# Designing a Minibinder Against a Glyoxalase-Family Protein

The target is a glyoxalase/bleomycin resistance/dioxygenase family protein from Rhodovarius.

Target sequence: MIGSHITFLYAENPAPCWDFYEGVLGLALARDQGRVRIYAMPGGGYLGVCQARAPRLAPMERQEGSVMLTLVVDDVPAWHARLAAHGPSPVMLSEAFRIEHFFLQDPAGHVVEVQRFLEPLP

Starting binder sequence: GLSKKEKQEEIKRYFEELEKLAEKYGGDLDNPEFQKERDKIYERFEKFLKENGLSEKYLKYMKLMLR

This is the structural model for those sequences.
């Protein structure tokens, strides 16, 4: 049985992201391994932020057409207001996808979607 | 030029324009006519961003909105 999951993000300088995920988003620090911090997601699973060891493509280029980090929240407009300093996209309601959402970048440039479902996932 | 608030309002209008276009085509994003109209919106939005000193990241967000 698969018991959980971790998604790892990489940054050459991870400290601003550590401050963002811990301080701005308020995620609980589950483990600090020096060059890696791992956060517990309230709904299960984990998000890790690692110092990158080698040159990598810019985070937005790595994610385009491939991977999306989506944070599921109850109150999308409230989070949009809280994250205003981070230059988020407009809050949009999509009837086609049955979601309300917006996008922003973390301090390392990773694209983050903040979203709720109009019909919650089971 | 435009105020910060006016810029944010105009960004949202471009996002709304794209979403209304997708609804017009029933979500058929592979339709060539949708794609032609979509690209005109992208071109106008990119020009708006440049002329107003706004980040090109908003165009990338717009493209992500269509999944």
């Amino acid at each position: 049985m698969i018991g959980s999951h971790i998604t790892f993000l990489y940054a050459e300088n991870p400290a601003p992201c550590w401050d963002f995920y811990e301080g701005v988003l308020g995620l609980a620090l589950a483990r600090d391994q020096g060059r890696v911090r791992i956060y517990a997601m309230p709904g299960g699973g984990y998000l890790g932020v690692c110092q990158a060891r080698a040159p990598r493509l810019a985070p937005m280029e790595r994610q385009e057409g491939s991977v999306m980090l989506t944070l599921v929240v109850d109150d999308v407009p409230a989070w949009h207001a809280r994250l205003a300093a981070h230059g988020p996209s407009p809050v949009m309601l999509s009837e086609a996808f049955r979601i309300e959402h917006f996008f922003l970048q973390d301090p390392a440039g990773h694209v983050v979607e903040v979203q709720r479902f109009l019909e919650p996932l089971p | 030029g435009l105020s910060k608030k006016e810029k944010q309002e105009e960004i949202k209008r471009y996002f709304e324009e794209l979403e209304k276009l997708a609804e017009k085509y029933g979500g058929d994003l592979d339709n060539p006519e949708f794609q032609k109209e979509r690209d005109k919106i992208y071109e106008r939005f990119e020009k708006f961003l440049k002329e107003n000193g706004l980040s090109e990241k908003y165009l990338k967000y717009m493209k992500l909105m269509l999944r």

Everything here is computed, not measured: a structure prediction model supplies the poses, and its interface score, not an assay, settles each verdict.

## Trial 1: E9→A and G27→Y

Tell me plainly whether changing E9 in the binder's first helix to alanine, together with G27 in a loop to tyrosine, helps or harms binding.

Prediction: Helps. Neither original residue has a steady contact with the target, and A9 gains none. Y27 now rests against the target's A96 and F97. A plausible reading is that an aromatic ring adds nonpolar contact that glycine, with no side chain, cannot, though the two mutations are not separated. Both carry forward into the parent.

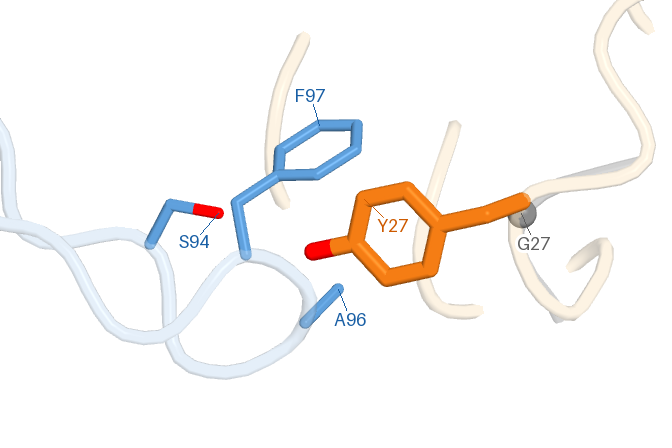
G27→Y in close-up, with the old side chain in gray, the new one in orange and the target's S94, A96 and F97 in blue. Throughout, dashed lines are the polar contacts of just the one model drawn; a bond that most other predictions lack is treated as absent in the text.

## Trial 2: M65→Q

Evaluate M65→Q, in the binder's third helix: better binder, worse binder, or equivalent?

Prediction: Equivalent. M65 lies against the target's M92, and Q65 does the same. The two side chains are similar in length, which may be why the polar one can stand in here. The parent keeps M65.

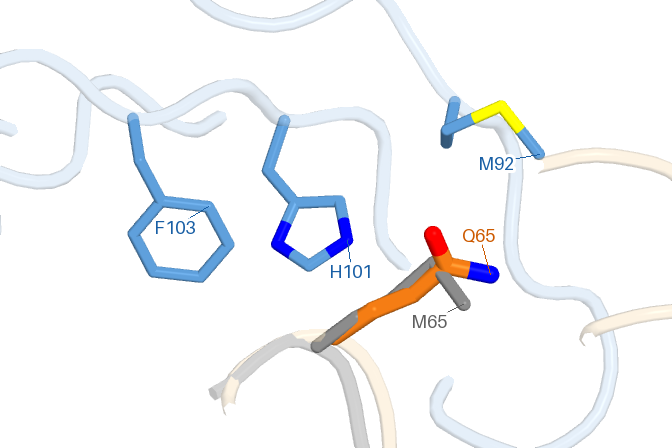
M65→Q in close-up, with the target's M92, H101 and F103.

## Trial 3: Y61→H

Is the Y61→H variant, changed in the third helix, a poorer binder of the target than the parent?

Prediction: Yes, a far poorer one. Y61 touches the target's M60, S89, F103, L104 and Q105, and its side chain hydrogen-bonds to the backbone of Q105. H61 keeps most of those neighbors but loses M60 and the hydrogen bond. Histidine's ring is smaller and more polar, so it probably suits the nonpolar F103 and L104 less well. The parent keeps Y61.

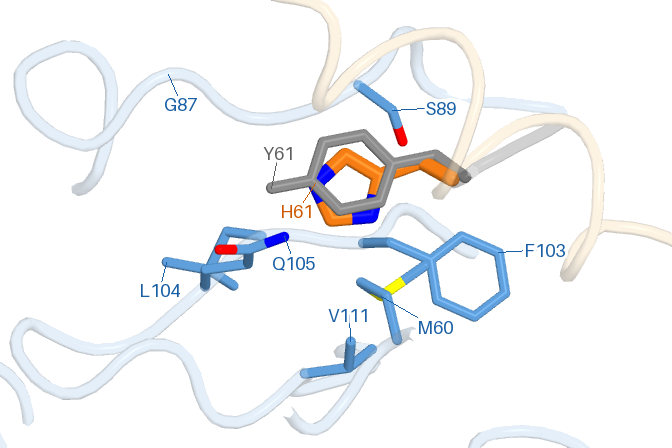
Y61→H in close-up, with the target's M60, G87, S89, F103, L104, Q105 and V111.

## Trial 4: I11→W

Tell me plainly whether I11→W, in the binder's first helix, helps or harms binding.

Prediction: Harms, and by a wide margin. I11 makes a compact nonpolar contact with the target's P90. With W11, the model no longer settles on a trustworthy pose, so there are no new contacts to read. Tryptophan is much larger than isoleucine, and the likely problem is lack of room. The parent keeps I11.

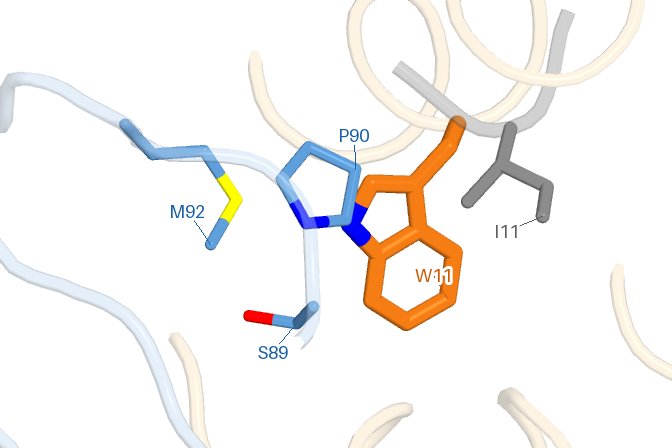
I11→W in close-up, with the target's S89, P90 and M92.

## Trial 5: K57→Y

Evaluate K57→Y, in the third helix: better binder, worse binder, or equivalent?

Prediction: Much worse binder. K57 hydrogen-bonds to the target's Q105. The Y57 variant has no reliably modelled pose, so what replaces that bond is unknown. Tyrosine swaps a flexible, charged chain for a rigid ring, which may not suit this spot. The parent keeps K57.

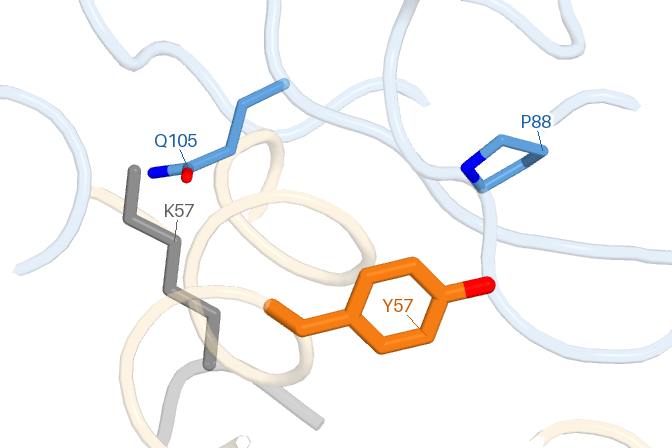
K57→Y in close-up, the variant laid onto the earlier design's pose, with the target's P88 and Q105.

## Trial 6: K60→Y and Y61→A

Is the variant with K60→Y and Y61→A, neighbors in the third helix, a poorer binder than the parent?

Prediction: Yes, a poorer binder. K60 touches the target's M60 and forms a salt bridge with its E64; Y60 turns up instead beside F103, Q105 and V111. A61 retains only F103 from Y61's broad set of contacts. The new tyrosine seems to make up only part of what the small alanine gives away, but the pair is tested only together. The parent keeps K60 and Y61.

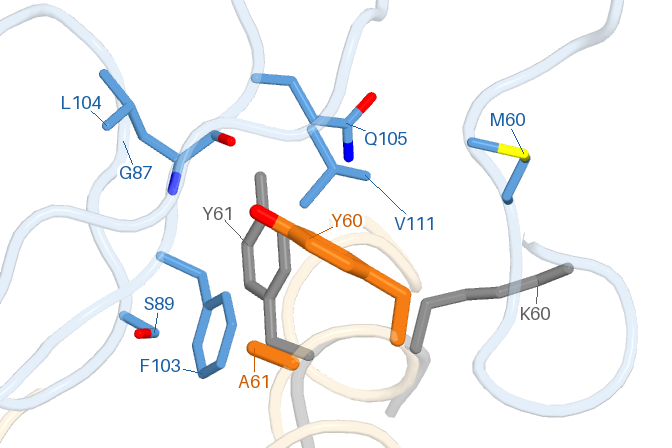
Y61→A and K60→Y in close-up, with the target's M60, G87, S89, F103, L104, Q105 and V111.

## Trial 7: E19→H, K57→L and R67→K

Tell me plainly whether this trio, E19→H in the first helix, K57→L in the third and R67→K in the loop at the end of the chain, helps or harms binding.

Prediction: Harms, severely. In the parent, E19 makes only light contact with the target's M92, L93 and S94, K57 hydrogen-bonds to Q105, and R67 forms a salt bridge with E113. The variant has no dependable pose. Leucine cannot make K57's hydrogen bond, a likely contributor, but the trio hides each mutation's share. The parent keeps all three original residues.

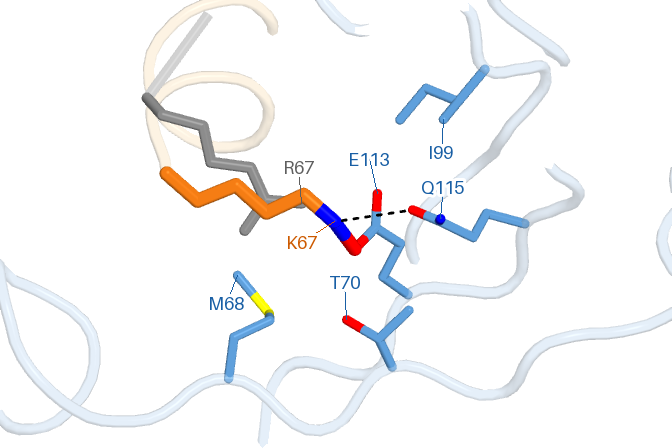
R67→K in close-up, with the target's M68, T70, I99, E113 and Q115.

## Trial 8: E19→D and R67→L

Evaluate E19→D with R67→L: better binder, worse binder, or equivalent?

Prediction: Equivalent. D19 keeps the negative charge and a faint contact with the target's M92 and L93. L67 gives up the salt bridge to E113 and only grazes F97. The bridge may therefore count for little in this prediction, unless the other mutation masks its loss. The parent keeps E19 and R67.

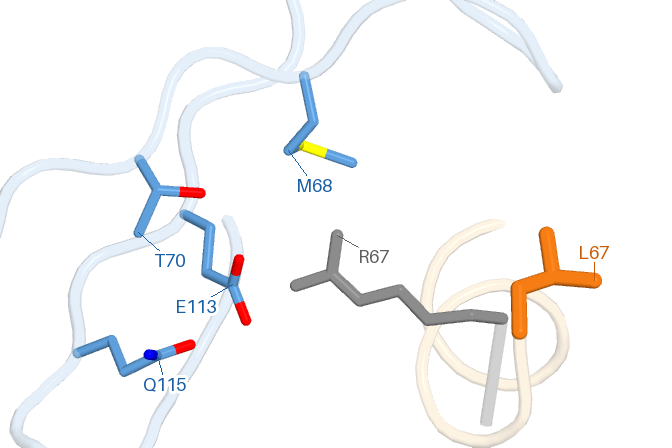
R67→L in close-up, with the target's M68, T70, E113 and Q115.

## Trial 9: Y58→K and Y61→W

Is the variant with Y58→K and Y61→W, both in the third helix, a poorer binder than the parent?

Prediction: Yes, far poorer. Y58 lies against the target's S89, while Y61 spans M60, S89, F103, L104 and Q105. With both replaced, no pose is predicted with confidence. Lysine removes one aromatic ring and tryptophan enlarges the other; either could be at fault, and the pair cannot say which. The parent keeps both tyrosines.

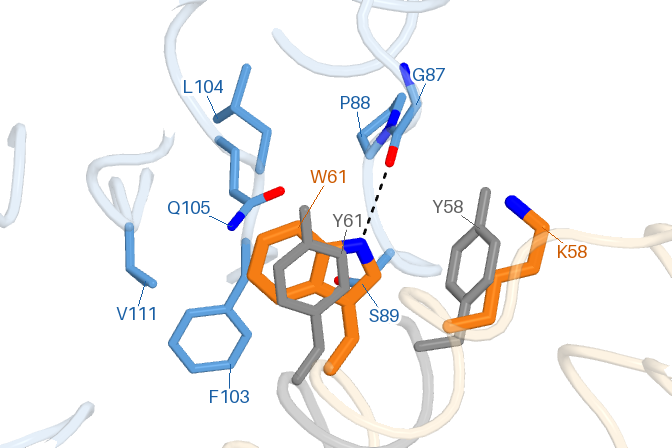
Y61→W and Y58→K in close-up, with the target's G87, P88, S89, F103, L104, Q105 and V111.

## Trial 10: Y27→F and L64→W

Tell me plainly whether Y27→F in the loop, paired with L64→W in the third helix, helps or harms binding.

Prediction: Harms. F27 keeps Y27's contacts with the target's A96 and F97. W64 stays near M68 and V111 and reaches V67, but loses F103. Elsewhere, E19 and K57 gain hydrogen bonds, while K12 loses its bond to the backbone of V91, F15 leaves P90 and M65 leaves M92. The bulk of tryptophan may disturb its surroundings, though the pair is not separated. The parent keeps Y27 and L64.

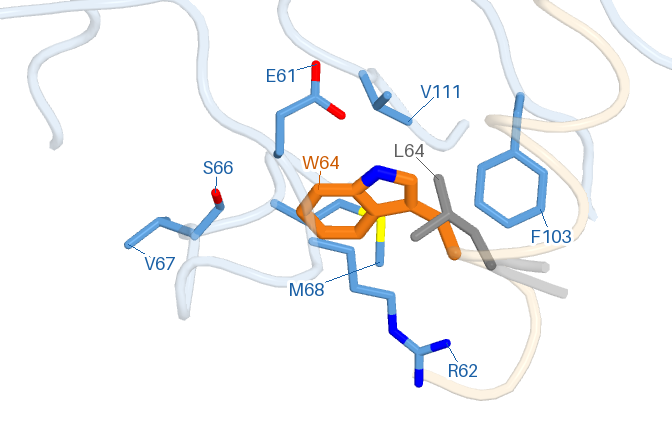
L64→W in close-up, with the target's E61, R62, S66, V67, M68, F103 and V111.

## Trial 11: E19→L and M65→L

Evaluate E19→L with M65→L, one in each of the two contacting helices: better binder, worse binder, or equivalent?

Prediction: Equivalent. L19 settles against the target's M92, where E19 has only a loose hold, and L65 keeps M65's contact with the same methionine. R67 also picks up F97. Leucine is compatible with a nonpolar neighbor like M92, yet the extra contact brings no predicted gain. The parent keeps E19 and M65.

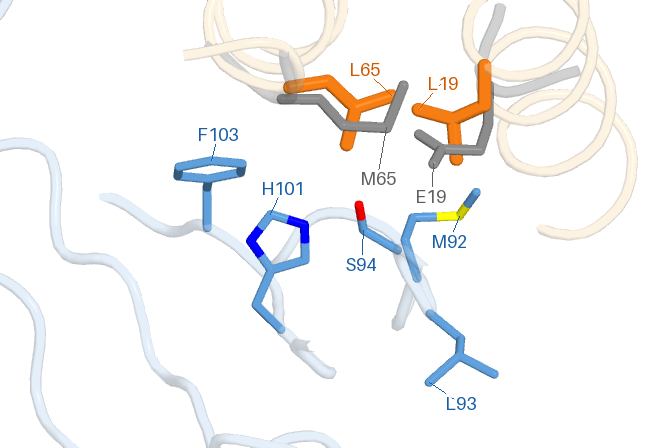
M65→L and E19→L in close-up, with the target's M92, L93, S94, H101 and F103.

## Trial 12: Y14→S, L29→K and Y61→F

Is the variant with Y14→S in the first helix, L29→K in a loop and Y61→F in the third helix a poorer binder than the parent?

Prediction: No, it is a better binder. Positions 14 and 29 have no steady target contact before or after. F61 gives up Y61's hydrogen bond to the backbone of Q105 and its contact with M60, but keeps S89, F103, L104 and Q105 and adds V111. K57 now hydrogen-bonds to the backbone of H86 and G87. Losing the hydroxyl may suit this largely nonpolar patch, but three mutations share the result. All three join the parent.

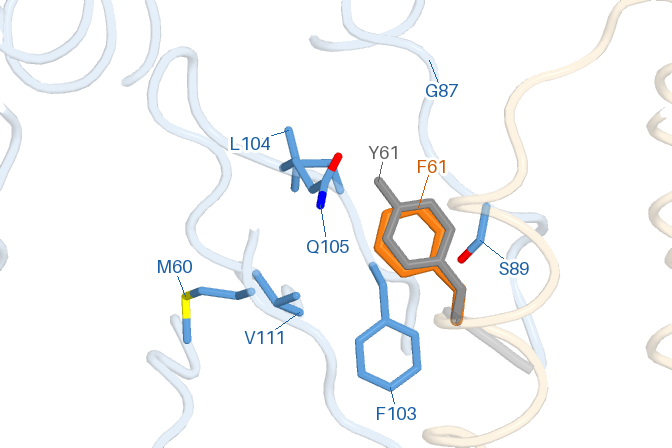
Y61→F in close-up, with the target's M60, G87, S89, F103, L104, Q105 and V111.

## Trial 13: E19→Q

Tell me plainly whether E19→Q, in the first helix, helps or harms binding.

Prediction: Helps. Q19 keeps E19's contact with the target's M92 and adds a side-chain hydrogen bond to the backbone of L93. Y27 also regains contact with F97. Glutamine is about the same size as glutamate but uncharged, so it can stay polar here without burying a charge, the probable advantage. Q19 becomes part of the parent.

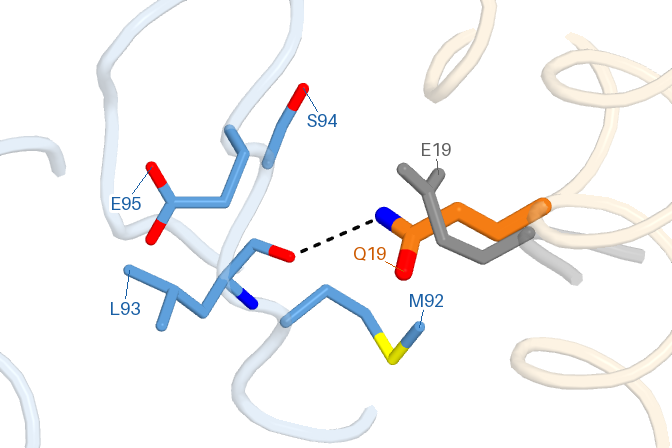
E19→Q in close-up, with the target's M92, L93, S94 and E95.

## Trial 14: K60→R

Evaluate K60→R, in the third helix: better binder, worse binder, or equivalent?

Prediction: Equivalent. K60 lies against the target's M60; R60 does too, and adds a hydrogen bond to that residue's backbone. Both side chains are long and positively charged, which probably makes them interchangeable here. The added bond brings no predicted benefit, and the parent keeps K60.

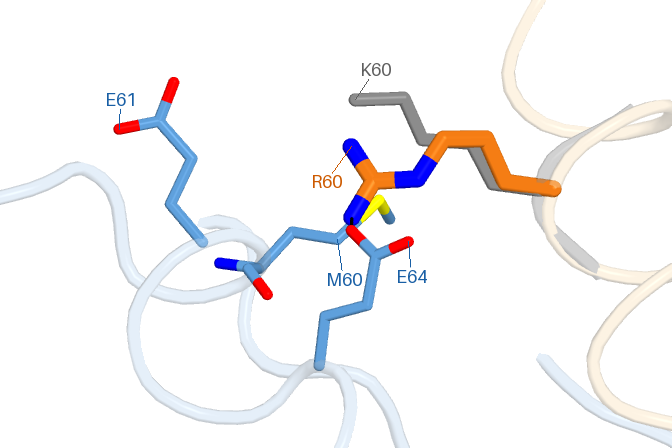
K60→R in close-up, with the target's M60, E61 and E64.

## Trial 15: E16→R, F61→K and L66→Q

Is the variant with E16→R in the first helix and F61→K and L66→Q in the third a poorer binder than the parent?

Prediction: Yes, far poorer. E16 touches the target's M92, L66 just reaches F97, and F61 covers M60, S89, F103, L104, Q105 and V111. The variant yields no pose worth reading. Putting a charged lysine where F61 meets nonpolar residues is a likely cause, but the other two mutations are not ruled out. The parent keeps E16, F61 and L66.

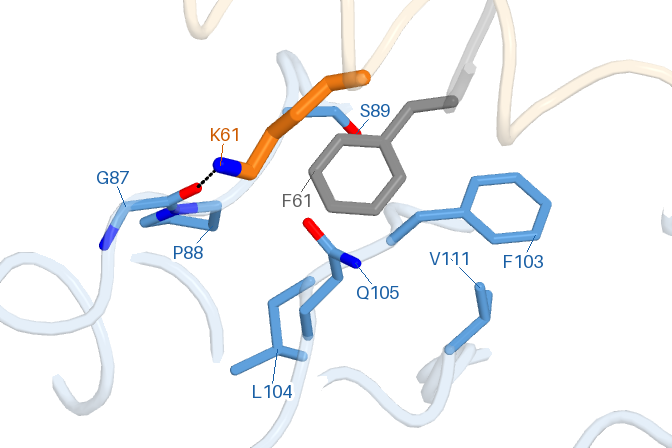
F61→K in close-up, with the target's G87, P88, S89, F103, L104, Q105 and V111.

## Trial 16: F61→Y and L64→W

Tell me plainly whether F61→Y with L64→W, both in the third helix, helps or harms binding.

Prediction: Harms. Y61 regains the hydrogen bond to the backbone of Q105 but loses the target's M60 and V111. W64 holds F103 and V111 and adds Q63, E64 and M68. K57 loses its hydrogen bond to the backbone of G87 and its contact with Q105. Extra contacts around the large tryptophan evidently don't offset the rest, and the pair leaves each share unknown. The parent keeps F61 and L64.

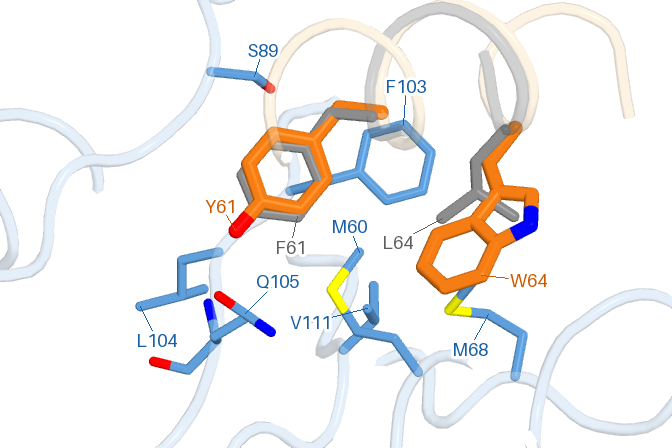
F61→Y and L64→W in close-up, with the target's M60, M68, S89, F103, L104, Q105 and V111.

## The best design

The overall best is the parent after E19→Q. It carries A9, S14, Q19, Y27, K29 and F61, and is predicted to bind far better than the starting design.

Final binder sequence: GLSKKEKQAEIKRSFEELQKLAEKYGYDKDNPEFQKERDKIYERFEKFLKENGLSEKYLKFMKLMLR

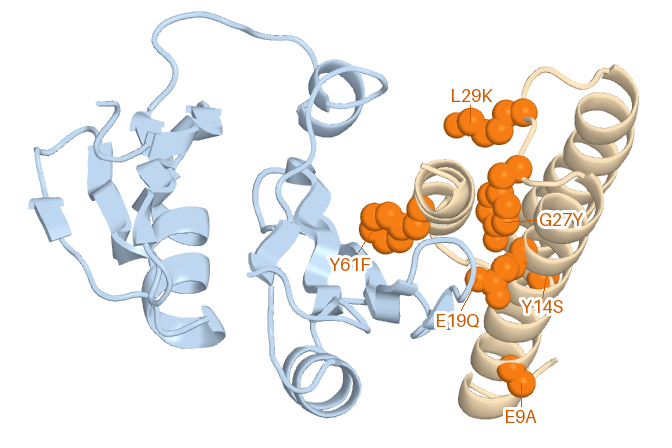
The whole final complex, with the target in pale blue, the binder in pale orange and the side chains that differ from the start as orange spheres.

## What this target wants from a binder

The predictions favor a nonpolar aromatic at position 61, facing the target's F103, L104 and V111. Phenylalanine is in the best design; histidine alone fails badly, and alanine, tryptophan and lysine all lose in combinations. Beside it, leucine at 64 looks preferable to tryptophan, which loses twice, each time with a second mutation.

On the first helix, position 11 favors compact isoleucine against P90, not tryptophan. Position 19 favors glutamine, neutral yet polar, near M92 and L93; aspartate and leucine, each tested in a pair, bring no gain. Position 65 is forgiving: glutamine matches methionine there, and leucine does so within a pair.

Lysine at 57 is worth keeping for its hydrogen bonds: tyrosine alone is very damaging, and leucine fails within a trio. Position 60 accepts lysine or arginine. An aromatic at 27 appears useful against A96 and F97, while the salt bridge from R67 to E113 may be dispensable. Above all, avoid oversized side chains in tight spots and charge against the nonpolar patch, and don't assume that an added contact means a better predicted binder.